# Fitting an antibody to a bacterial SnoaL-like protein

A proline sits in a surface loop of this bacterial SnoaL-like domain-containing protein, offering a nonpolar ring in a site otherwise rich in aspartate and glutamate. Our binder, an antibody Fv, reaches across both kinds of surface.

Target: MHPFRSAVEARDAAAVEALLADDVVFVSPVAFPPYPGKAITAAILRGALRVFEDFRYVREIAGERDHALVFEATVGGKQVTGCDFLHLDEDGLIDEVMVMVRPLSGANALAEAMGAQFDQIRREAAAQA

Starting design: VH: QVQLVQSGAEVKKPGASVKVSCKASGYTFTRGYINWMRQAPGQGLEWMGWIYPRNGETTYADKFQGRVTFTLDTSISTAYMELSRLRSDDTAVYYCARSGKKIRSLEYWGQGTLVTVSS VL: DVVMTQSPLSLPVTLGQPASISCRSSQSLLDSKGLNYLHWYLQKPGQSPQLLIYLAEFRASGVPDRFSGSGSGTDFTLKISRVEAEDVGVYYCMQSFTSPYTFGQGTKLEIK

Folding the sequences together gives this model.
């Protein structure tokens, strides 16, 4: 079990941030451009912790440096299933977080909820940097 | 805070070699690449290559292949650039800078080291 | 080698007015994930270069929001919404998509 799973399930944002490489990249399930850098990635993950309800991981698939963590959650009253794909660098720190979600109506709810959070996310990232 | 401190200015004759040091602090030295650039007086920036402190892997720009060597002393978090068979057109300010693996921008720069090659 | 071409090479600007610098690469700098490996640096007189913009559009820590970057593939632009006296210096674009990393020729920004 990768420690990212236990940190997220405990809603421990500081523990999540500690697992990220300085040059980590976040690949969004709902916007095409990636978000590069630890400060913005940590802020996005913190925002995600705020918008997901009843969040739980239900399956983990582990390779050498790649982990897939399947989750179930609710966003804006919509049930979602998603996957957090983690890539690890040579020190075992996460240098990529890619998220995919289904179904479309749940992805739309997630996009709306995260969009509403994004001014706070930008402020949090700027305060960290 | 990340800091790169370079050795002082050097005056060399053609045919000699120079070795510039770059001491890193404020981060784990094995995390990231040390890049070397130079800038001739009144001219632009030129990338010379990088060394990866984690494993000693190097890449040299073709122009410098055979004349430049990057080395490390990991016990003191220091990278070195040695340029041999100096010519007058090697007169430049030499910079080290740190980059990450994924983003590959030159985020932190040393203060520069002037190397003057004159007869 | 990827050739980076900046325009203009000299940029006199009136204080408080906008400025725009173009950078073109001889090949695409866009990767499969949508990241453009194009960075902007400012070298103020007598100083080391400092990173302004990384991956075409993201401001480095401490860089004022009057600086913005845009573009994709082969064409990139750095904009300053209102030029201040402290913005004087030489601006460089650099690609790190492939080795060797290469810089543009530089754009010297001066207050006229």
């Amino acid at each position: 079990m990768h420690p990212f799973r236990s940190a997220v399930e405990a809603r421990d944002a500081a523990a999540v941030e500690a697992l990220l490489a300085d040059d980590v990249v976040f690949v969004s399930p709902v916007a095409f451009p990636p978000y590069p850098g630890k400060a913005i990635t940590a802020a996005i993950l913190r925002g995600a912790l705020r918008v997901f309800e009843d969040f739980r991981y239900v399956r983990e698939i582990a390779g050498e440096r790649d982990h897939a963590l399947v989750f179930e959650a609710t966003v804006g009253g919509k049930q979602v299933t998603g996957c957090d794909f983690l890539h690890l660098d040579e020190d075992g720190l996460i240098d990529e977080v890619m998220v995919m979600v289904r179904p479309l109506s749940g992805a739309n709810a997630l996009a709306e909820a995260m969009g509403a959070q994004f001014d706070q996310i930008r402020r949090e990232a700027a305060a960290q940097a | 805070q990340v800091q790169l401190v370079q050795s002082g200015a050097e005056v060399k004759k053609p045919g000699a070699s120079v070795k510039v040091s770059c001491k890193a602090s404020g981060y784990t030295f094995t995390r990231g690449y040390i890049n070397w650039m130079r800038q001739a007086p009144g001219q632009g920036l030129e990338w010379m290559g990088w060394i990866y402190p984690r494993n000693g892997e190097t890449t040299y720009a073709d122009k410098f292949q055979g004349r430049v060597t990057f080395t490390l002393d990991t016990s003191i978090s220091t990278a070195y650039m040695e340029l041999s068979r100096l010519r007058s057109d090697d007169t430049a300010v030499y910079y080290c800078a740190r980059s990450g693996k994924k983003i590959r921008s030159l985020e932190y720069w040393g203060q520069g080291t002037l190397v003057t090659v004159s007869s | 080698d990827v050739v980076m071409t900046q325009s203009p090479l000299s940029l006199p600007v009136t204080l408080g007015q906008p400025a725009s610098i173009s950078c073109r690469s001889s090949q695409s700098l866009l990767d499969s994930k949508g990241l453009n490996y194009l960075h902007w640096y400012l070298q103020k007189p007598g100083q080391s270069p400092q990173l302004l913009i990384y991956l075409a559009e993201f401001r480095a820590s401490g860089v004022p929001d009057r600086f913005s970057g845009s573009g994709s593939g082969t064409d990139f632009t750095l904009k300053i919404s209102r030029v201040e006296a402290e913005d004087v210096g030489v601006y460089y674009c650099m690609q790190s998509f492939t080795s060797p990393y290469t810089f543009g020729q530089g754009t010297k920004l001066e207050i006229k």

Every structure and binding verdict here comes from computation, not from experiment. Residues are numbered sequentially along each chain, without an antibody numbering scheme.

The heavy chain mainly faces the target's acidic D23, D89, E90 and D91, while the light chain gathers around that proline, P36. Each mutant is built on the best design so far, the working design, and compared with it.

## Heavy G100→S

Heavy G100, in CDR-H3, only grazes target D23. Should you prioritize a serine here when choosing binders to make?

Yes: predicted binding rises, and the substitution joins the working design. Serine rests against D23, probably filling space that glycine leaves empty.

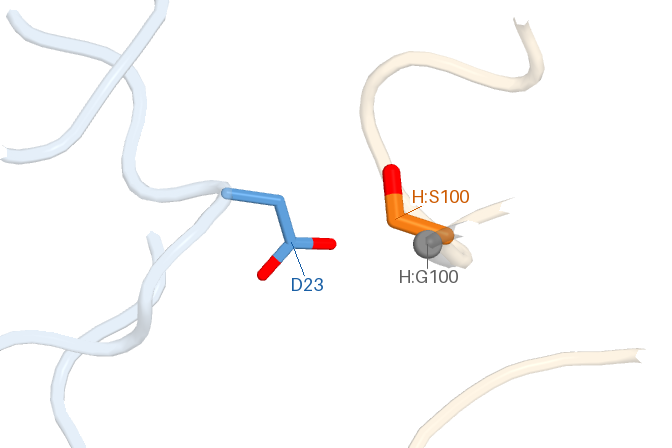
Heavy G100→S beside target D23, with the old side chain gray, the new one orange and target residues blue. Here and below, any dashes link polar atoms that lie close in one sampled model; the text goes by what most predictions agree on, which may be fewer bonds.

## Heavy R31→N + heavy Y52→R + light L55→Y

Heavy R31 in CDR-H1 forms salt bridges with target D89 and D91, heavy Y52 in CDR-H2 hydrogen-bonds to E90, and light L55 in CDR-L2 leans on P36. Is the effect of replacing them positive, negative or null?

Strongly negative for predicted affinity. The mutant cannot be placed reliably on the target, so its contacts are unknown and no single substitution can be blamed.

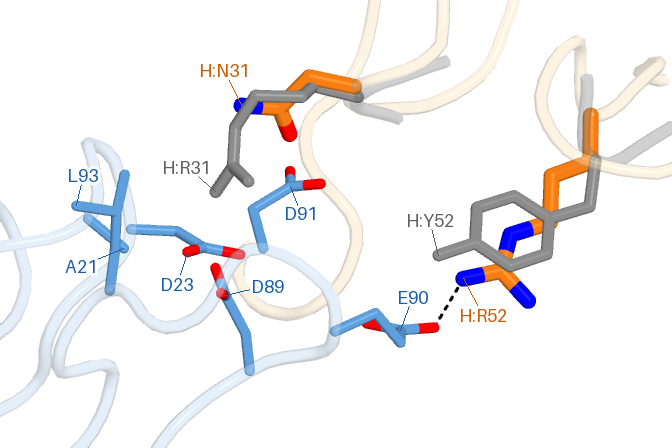
Heavy R31→N + heavy Y52→R, with target residues including D89, E90 and D91.

## Heavy S100→A + light L35→I + light F58→L

Heavy S100 touches target D23, light L35 in CDR-L1 lies against V25 and P34, and light F58 in CDR-L2 meets P36. Is this triple mutant an improvement?

No, it is a large predicted regression. No dependable bound arrangement emerges, so contacts cannot explain why these mild-looking substitutions cost so much together.

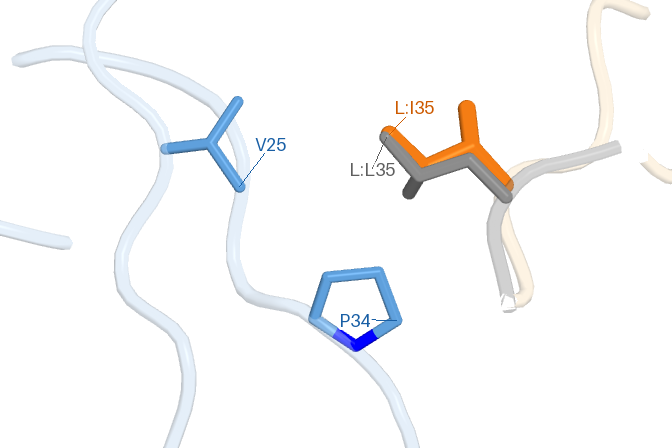
Light L35→I beside target V25 and P34.

## Heavy R31→P + heavy S100→N + light S61→T

Heavy R31 pairs with target D89 and D91, heavy S100 sits against D23, and light S61 in CDR-L2 brushes A129. Do these substitutions hurt binding?

Yes, badly, according to the prediction. Proline loses the salt bridges and hardly reaches D91. The asparagine still meets D23, the threonine settles against A129, and heavy R54 gains a salt bridge to E90. Losing the arginine is a plausible cause, though this mutant does not isolate it.

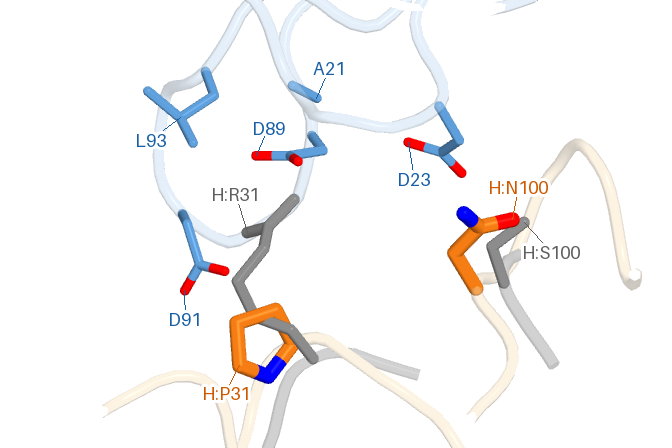
Heavy R31→P + heavy S100→N, with target residues including D23, D89 and D91.

## Heavy R54→Q

Heavy R54, in CDR-H2, lies along target E90 and forms a salt bridge with D91. Should you expect a boost from glutamine?

No, expect a decline. Glutamine hydrogen-bonds to D91 but gives up the salt bridge and the E90 contact. A neutral amide appears to be a poorer partner for this acidic loop.

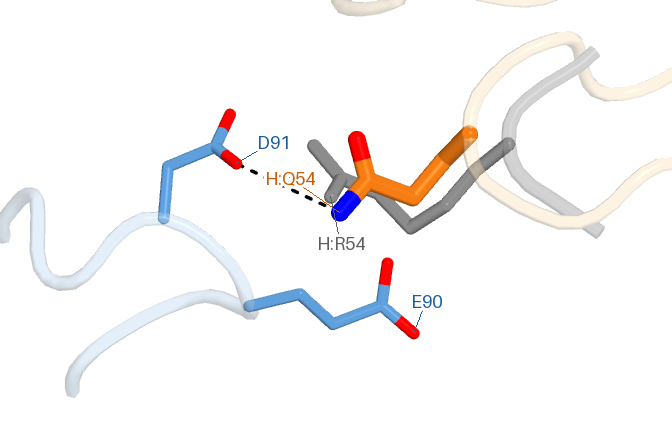
Heavy R54→Q beside target E90 and D91.

## Heavy R31→S

Here heavy R31, the partner of target D89 and D91, changes alone. Does the serine mutant deserve priority?

No, modelled binding falls. Short and uncharged, serine makes only glancing contact with D91, which suggests that arginine's reach and charge matter.

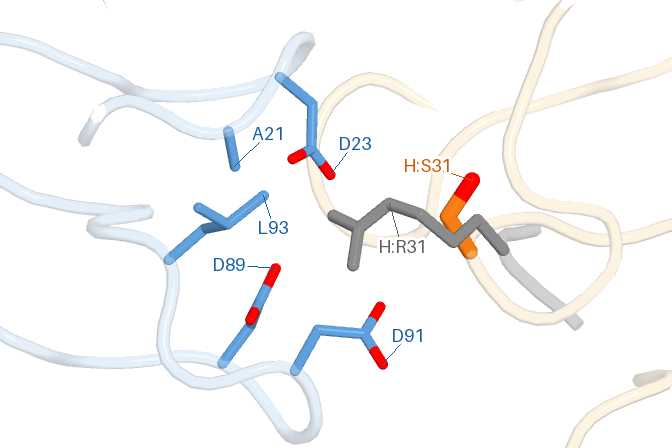
Heavy R31→S, with target residues including D89 and D91.

## Heavy K102→L

Heavy K102, in CDR-H3, hydrogen-bonds through its backbone to target D23, presses against D23 and D95, and forms a salt bridge with E96. Is leucine's effect on affinity positive, negative or null?

Negative, in the prediction. Leucine keeps the backbone bond and the packing but cannot pair with E96. Heavy K101 also loses its salt bridge to E90, while heavy R54 gains one and light L35 reaches P36. The missing charge is the likely cost.

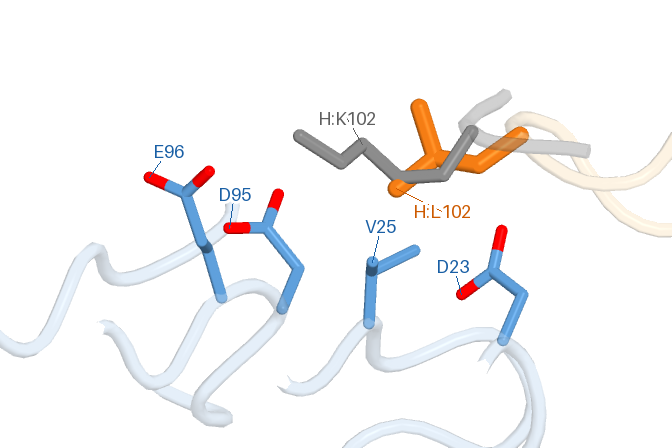
Heavy K102→L among target D23, V25, D95 and E96.

## Heavy S100→N

Heavy S100 rests against target D23. Is asparagine alone an improvement?

No, computed binding is neither better nor worse, so serine stays. Asparagine keeps the D23 contact, and light L35 picks up P36. This tolerance points away from asparagine as the cause of the earlier triple mutant's decline.

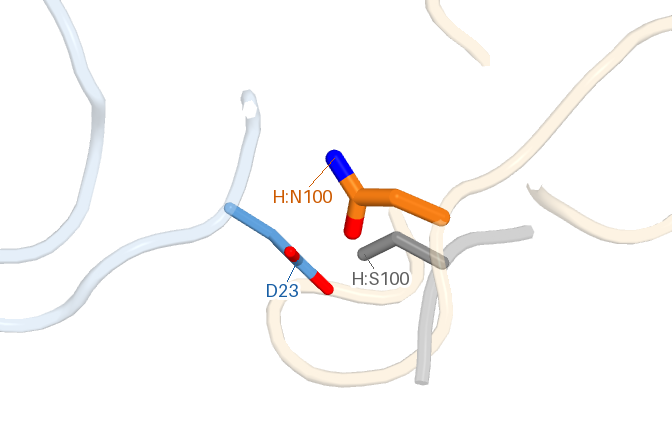
Heavy S100→N beside target D23.

## Heavy R31→F

Heavy R31 offers target D89 and D91 a large, charged side chain. Does a large aromatic one hurt binding?

Yes, predicted binding drops sharply, and the mutant has no trustworthy position on the target. Together with the serine result, this suggests that bulk cannot stand in for positive charge.

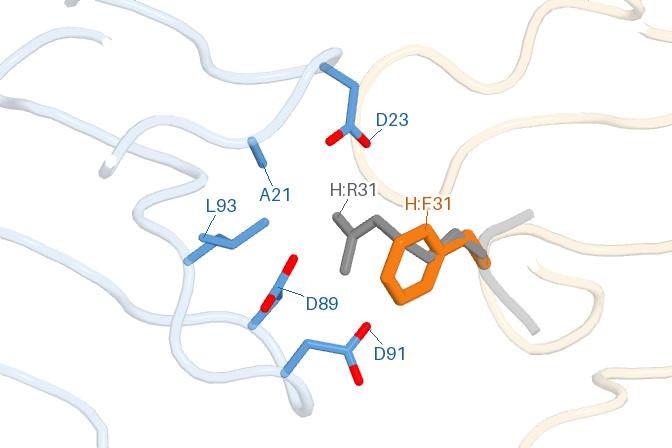
Heavy R31→F, with target residues including D89, D91 and L93.

## Heavy S100→A + light S32→R + light T98→V

Heavy S100 contacts target D23, whereas light S32 in CDR-L1 and light T98 in CDR-L3 have no lasting hold on the target. Should you expect this combination to boost binding?

No, expect essentially no change, and the working design stands. Alanine still meets D23, the arginine skims target F32, and the valine makes no stable contact. Heavy R98 gains a salt bridge to target D22 and light L35 touches P36, without net benefit. Serine's hydroxyl may be dispensable at heavy 100.

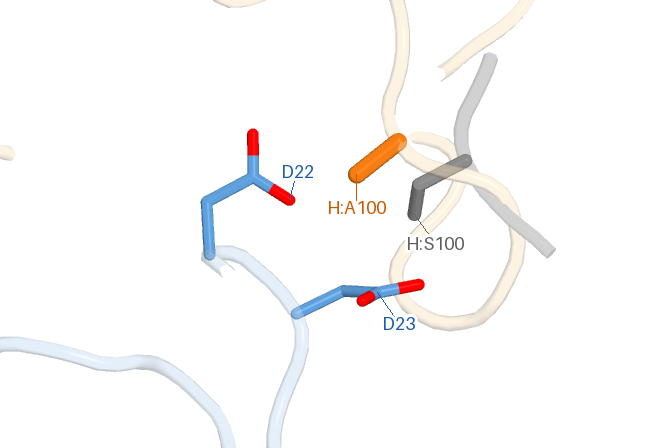
Heavy S100→A beside target D22 and D23.

## Heavy S100→E

Heavy S100 is a neutral neighbor of target D23. Is a glutamate here worth prioritizing?

No, predicted binding falls. Glutamate still touches D23 but brings negative charge close to both D22 and D23, which probably repel it. Elsewhere, heavy Y52 gains packing against E90, and light Y54, a framework residue, loses its hydrogen bond to the P36 backbone.

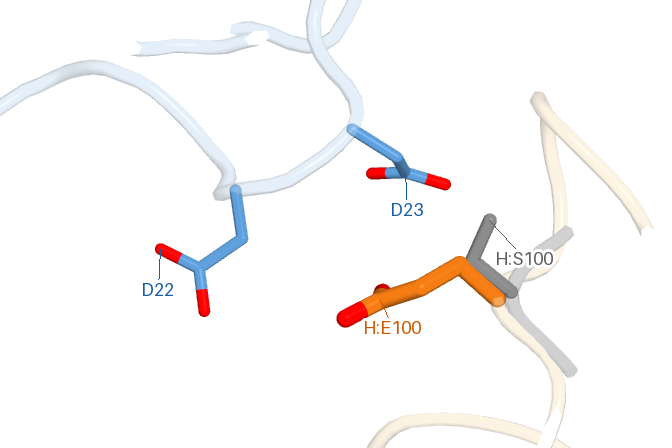
Heavy S100→E beside target D22 and D23.

## Light F58→W

Light F58 sets its ring against target P36. Is tryptophan's effect positive, negative or null?

Positive for predicted affinity, and it enters the working design. Tryptophan keeps P36 and extends to target Y35 and to I40 in a helix. Its broader ring likely buries more nonpolar surface.

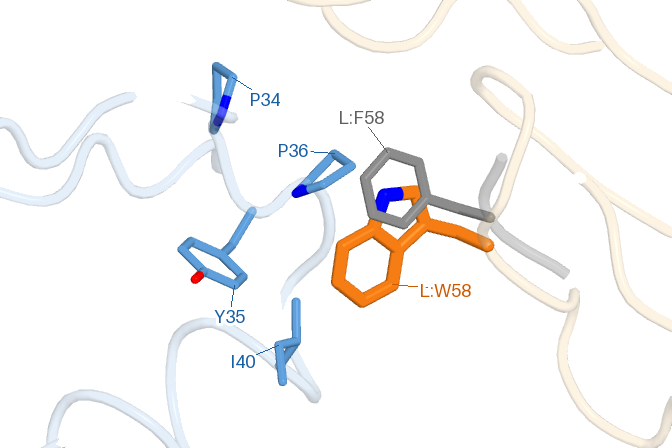
Light F58→W with target P34, Y35, P36 and I40.

## Heavy K102→T + light K33→R + light W58→M

Heavy K102 now touches target V25 as well as D23 and D95. Both it and light K33, in CDR-L1, form salt bridges with E96, while light W58 covers Y35, P36 and I40. Does this mutant improve on that arrangement?

No, it is a large regression in modelled binding. Threonine adds a hydrogen bond to D23 but loses V25, D95 and E96. Arginine preserves the light chain's salt bridge, methionine touches only P36, and light Y54 loses its hydrogen bond to that proline's backbone. Losses on both chains may contribute.

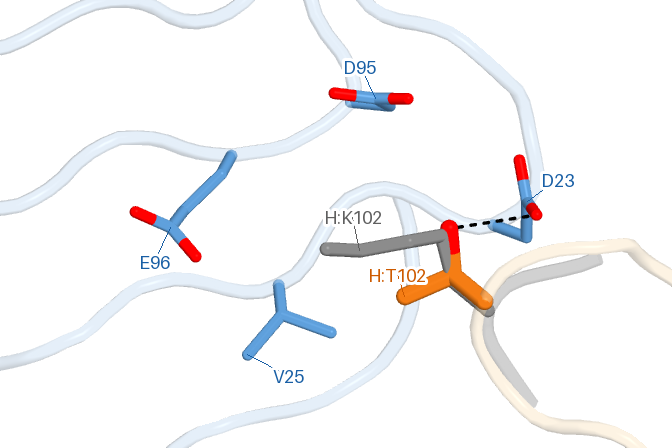
Heavy K102→T among target D23, V25, D95 and E96.

## Light F97→L

Light F97, in CDR-L3, makes no consistent contact with the target. Does leucine hurt binding?

No, predicted binding is essentially unchanged, and the working design keeps phenylalanine. Leucine does not engage the target either, and heavy K102 slips off V25 at no apparent cost.

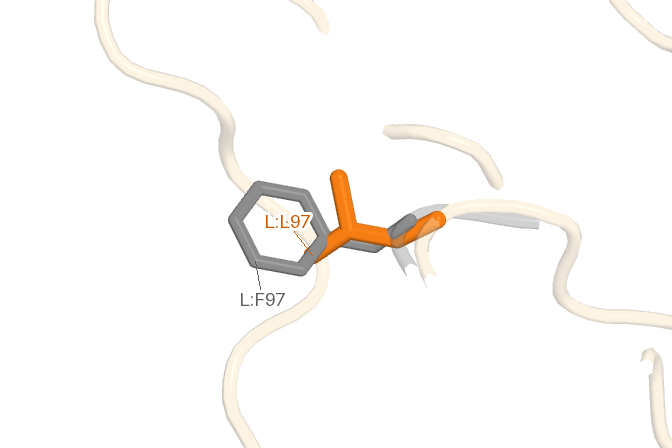
Light F97→L, with no target residue close enough to draw.

## Light L55→M + light F97→L + light T98→D

Light L55 leans on target P36, while light F97 and T98 lack regular target partners. Should you expect a boost from changing them together?

Yes, a boost is predicted, and all three substitutions are kept. Methionine stays on P36, and neither CDR-L3 residue gains a stable contact. Light L35 adds P36, while heavy K102 loses V25 and its salt bridge to E96. These contacts do not clearly explain the gain, and no single substitution can claim it.

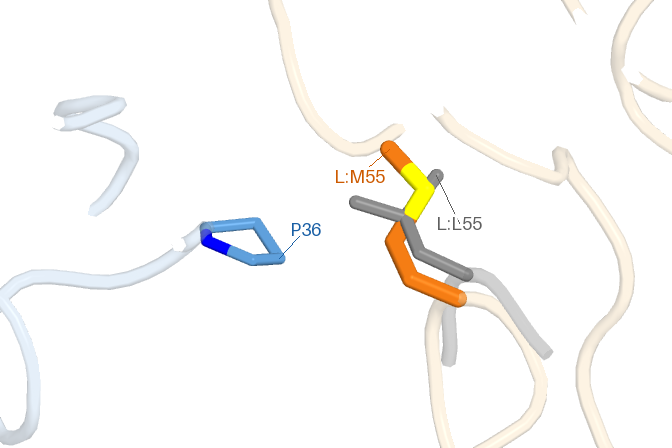
Light L55→M beside target P36.

## What this target wants from a binder

The best design carries heavy G100→S + light L55→M + light F58→W + light F97→L + light T98→D. It is predicted to bind far better than the start, with a confidently modelled interface.

Final design: VH: QVQLVQSGAEVKKPGASVKVSCKASGYTFTRGYINWMRQAPGQGLEWMGWIYPRNGETTYADKFQGRVTFTLDTSISTAYMELSRLRSDDTAVYYCARSSKKIRSLEYWGQGTLVTVSS VL: DVVMTQSPLSLPVTLGQPASISCRSSQSLLDSKGLNYLHWYLQKPGQSPQLLIYMAEWRASGVPDRFSGSGSGTDFTLKISRVEAEDVGVYYCMQSLDSPYTFGQGTKLEIK

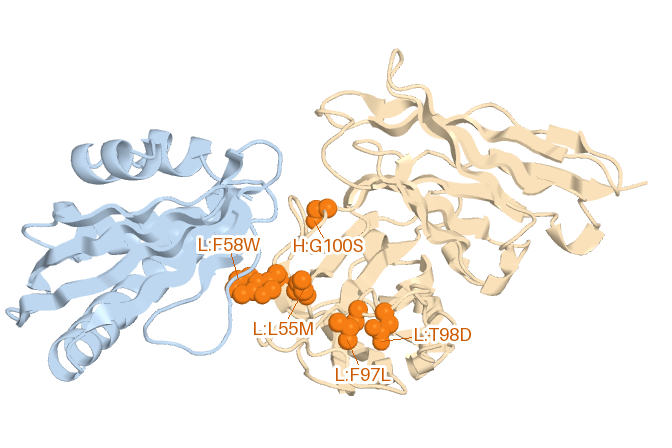
The final complex, with the target pale blue, the binder pale orange and side chains that differ from the start as orange spheres.

The predictions favor positive charge facing the target's D89–D91 loop. Keep arginine at heavy 31 and 54, supported by heavy Y52 and K101 at E90. Lysine is also preferred to leucine at heavy 102, although the best design does without its E96 salt bridge, leaving that acid to light K33.

At target D23, which the backbones of heavy K101 and K102 hold, they favor a small neutral side chain at heavy 100. Serine beats glycine, and asparagine does about as well as serine.

Around target P36, they favor broad nonpolar cover: tryptophan at light 58, alongside light L35, Y54 and M55 and heavy I103.

They argue against removing the heavy chain's interface arginines or placing an acid beside target D22 and D23. Shrinking light 58 also looks risky, though that evidence comes only from combined substitutions.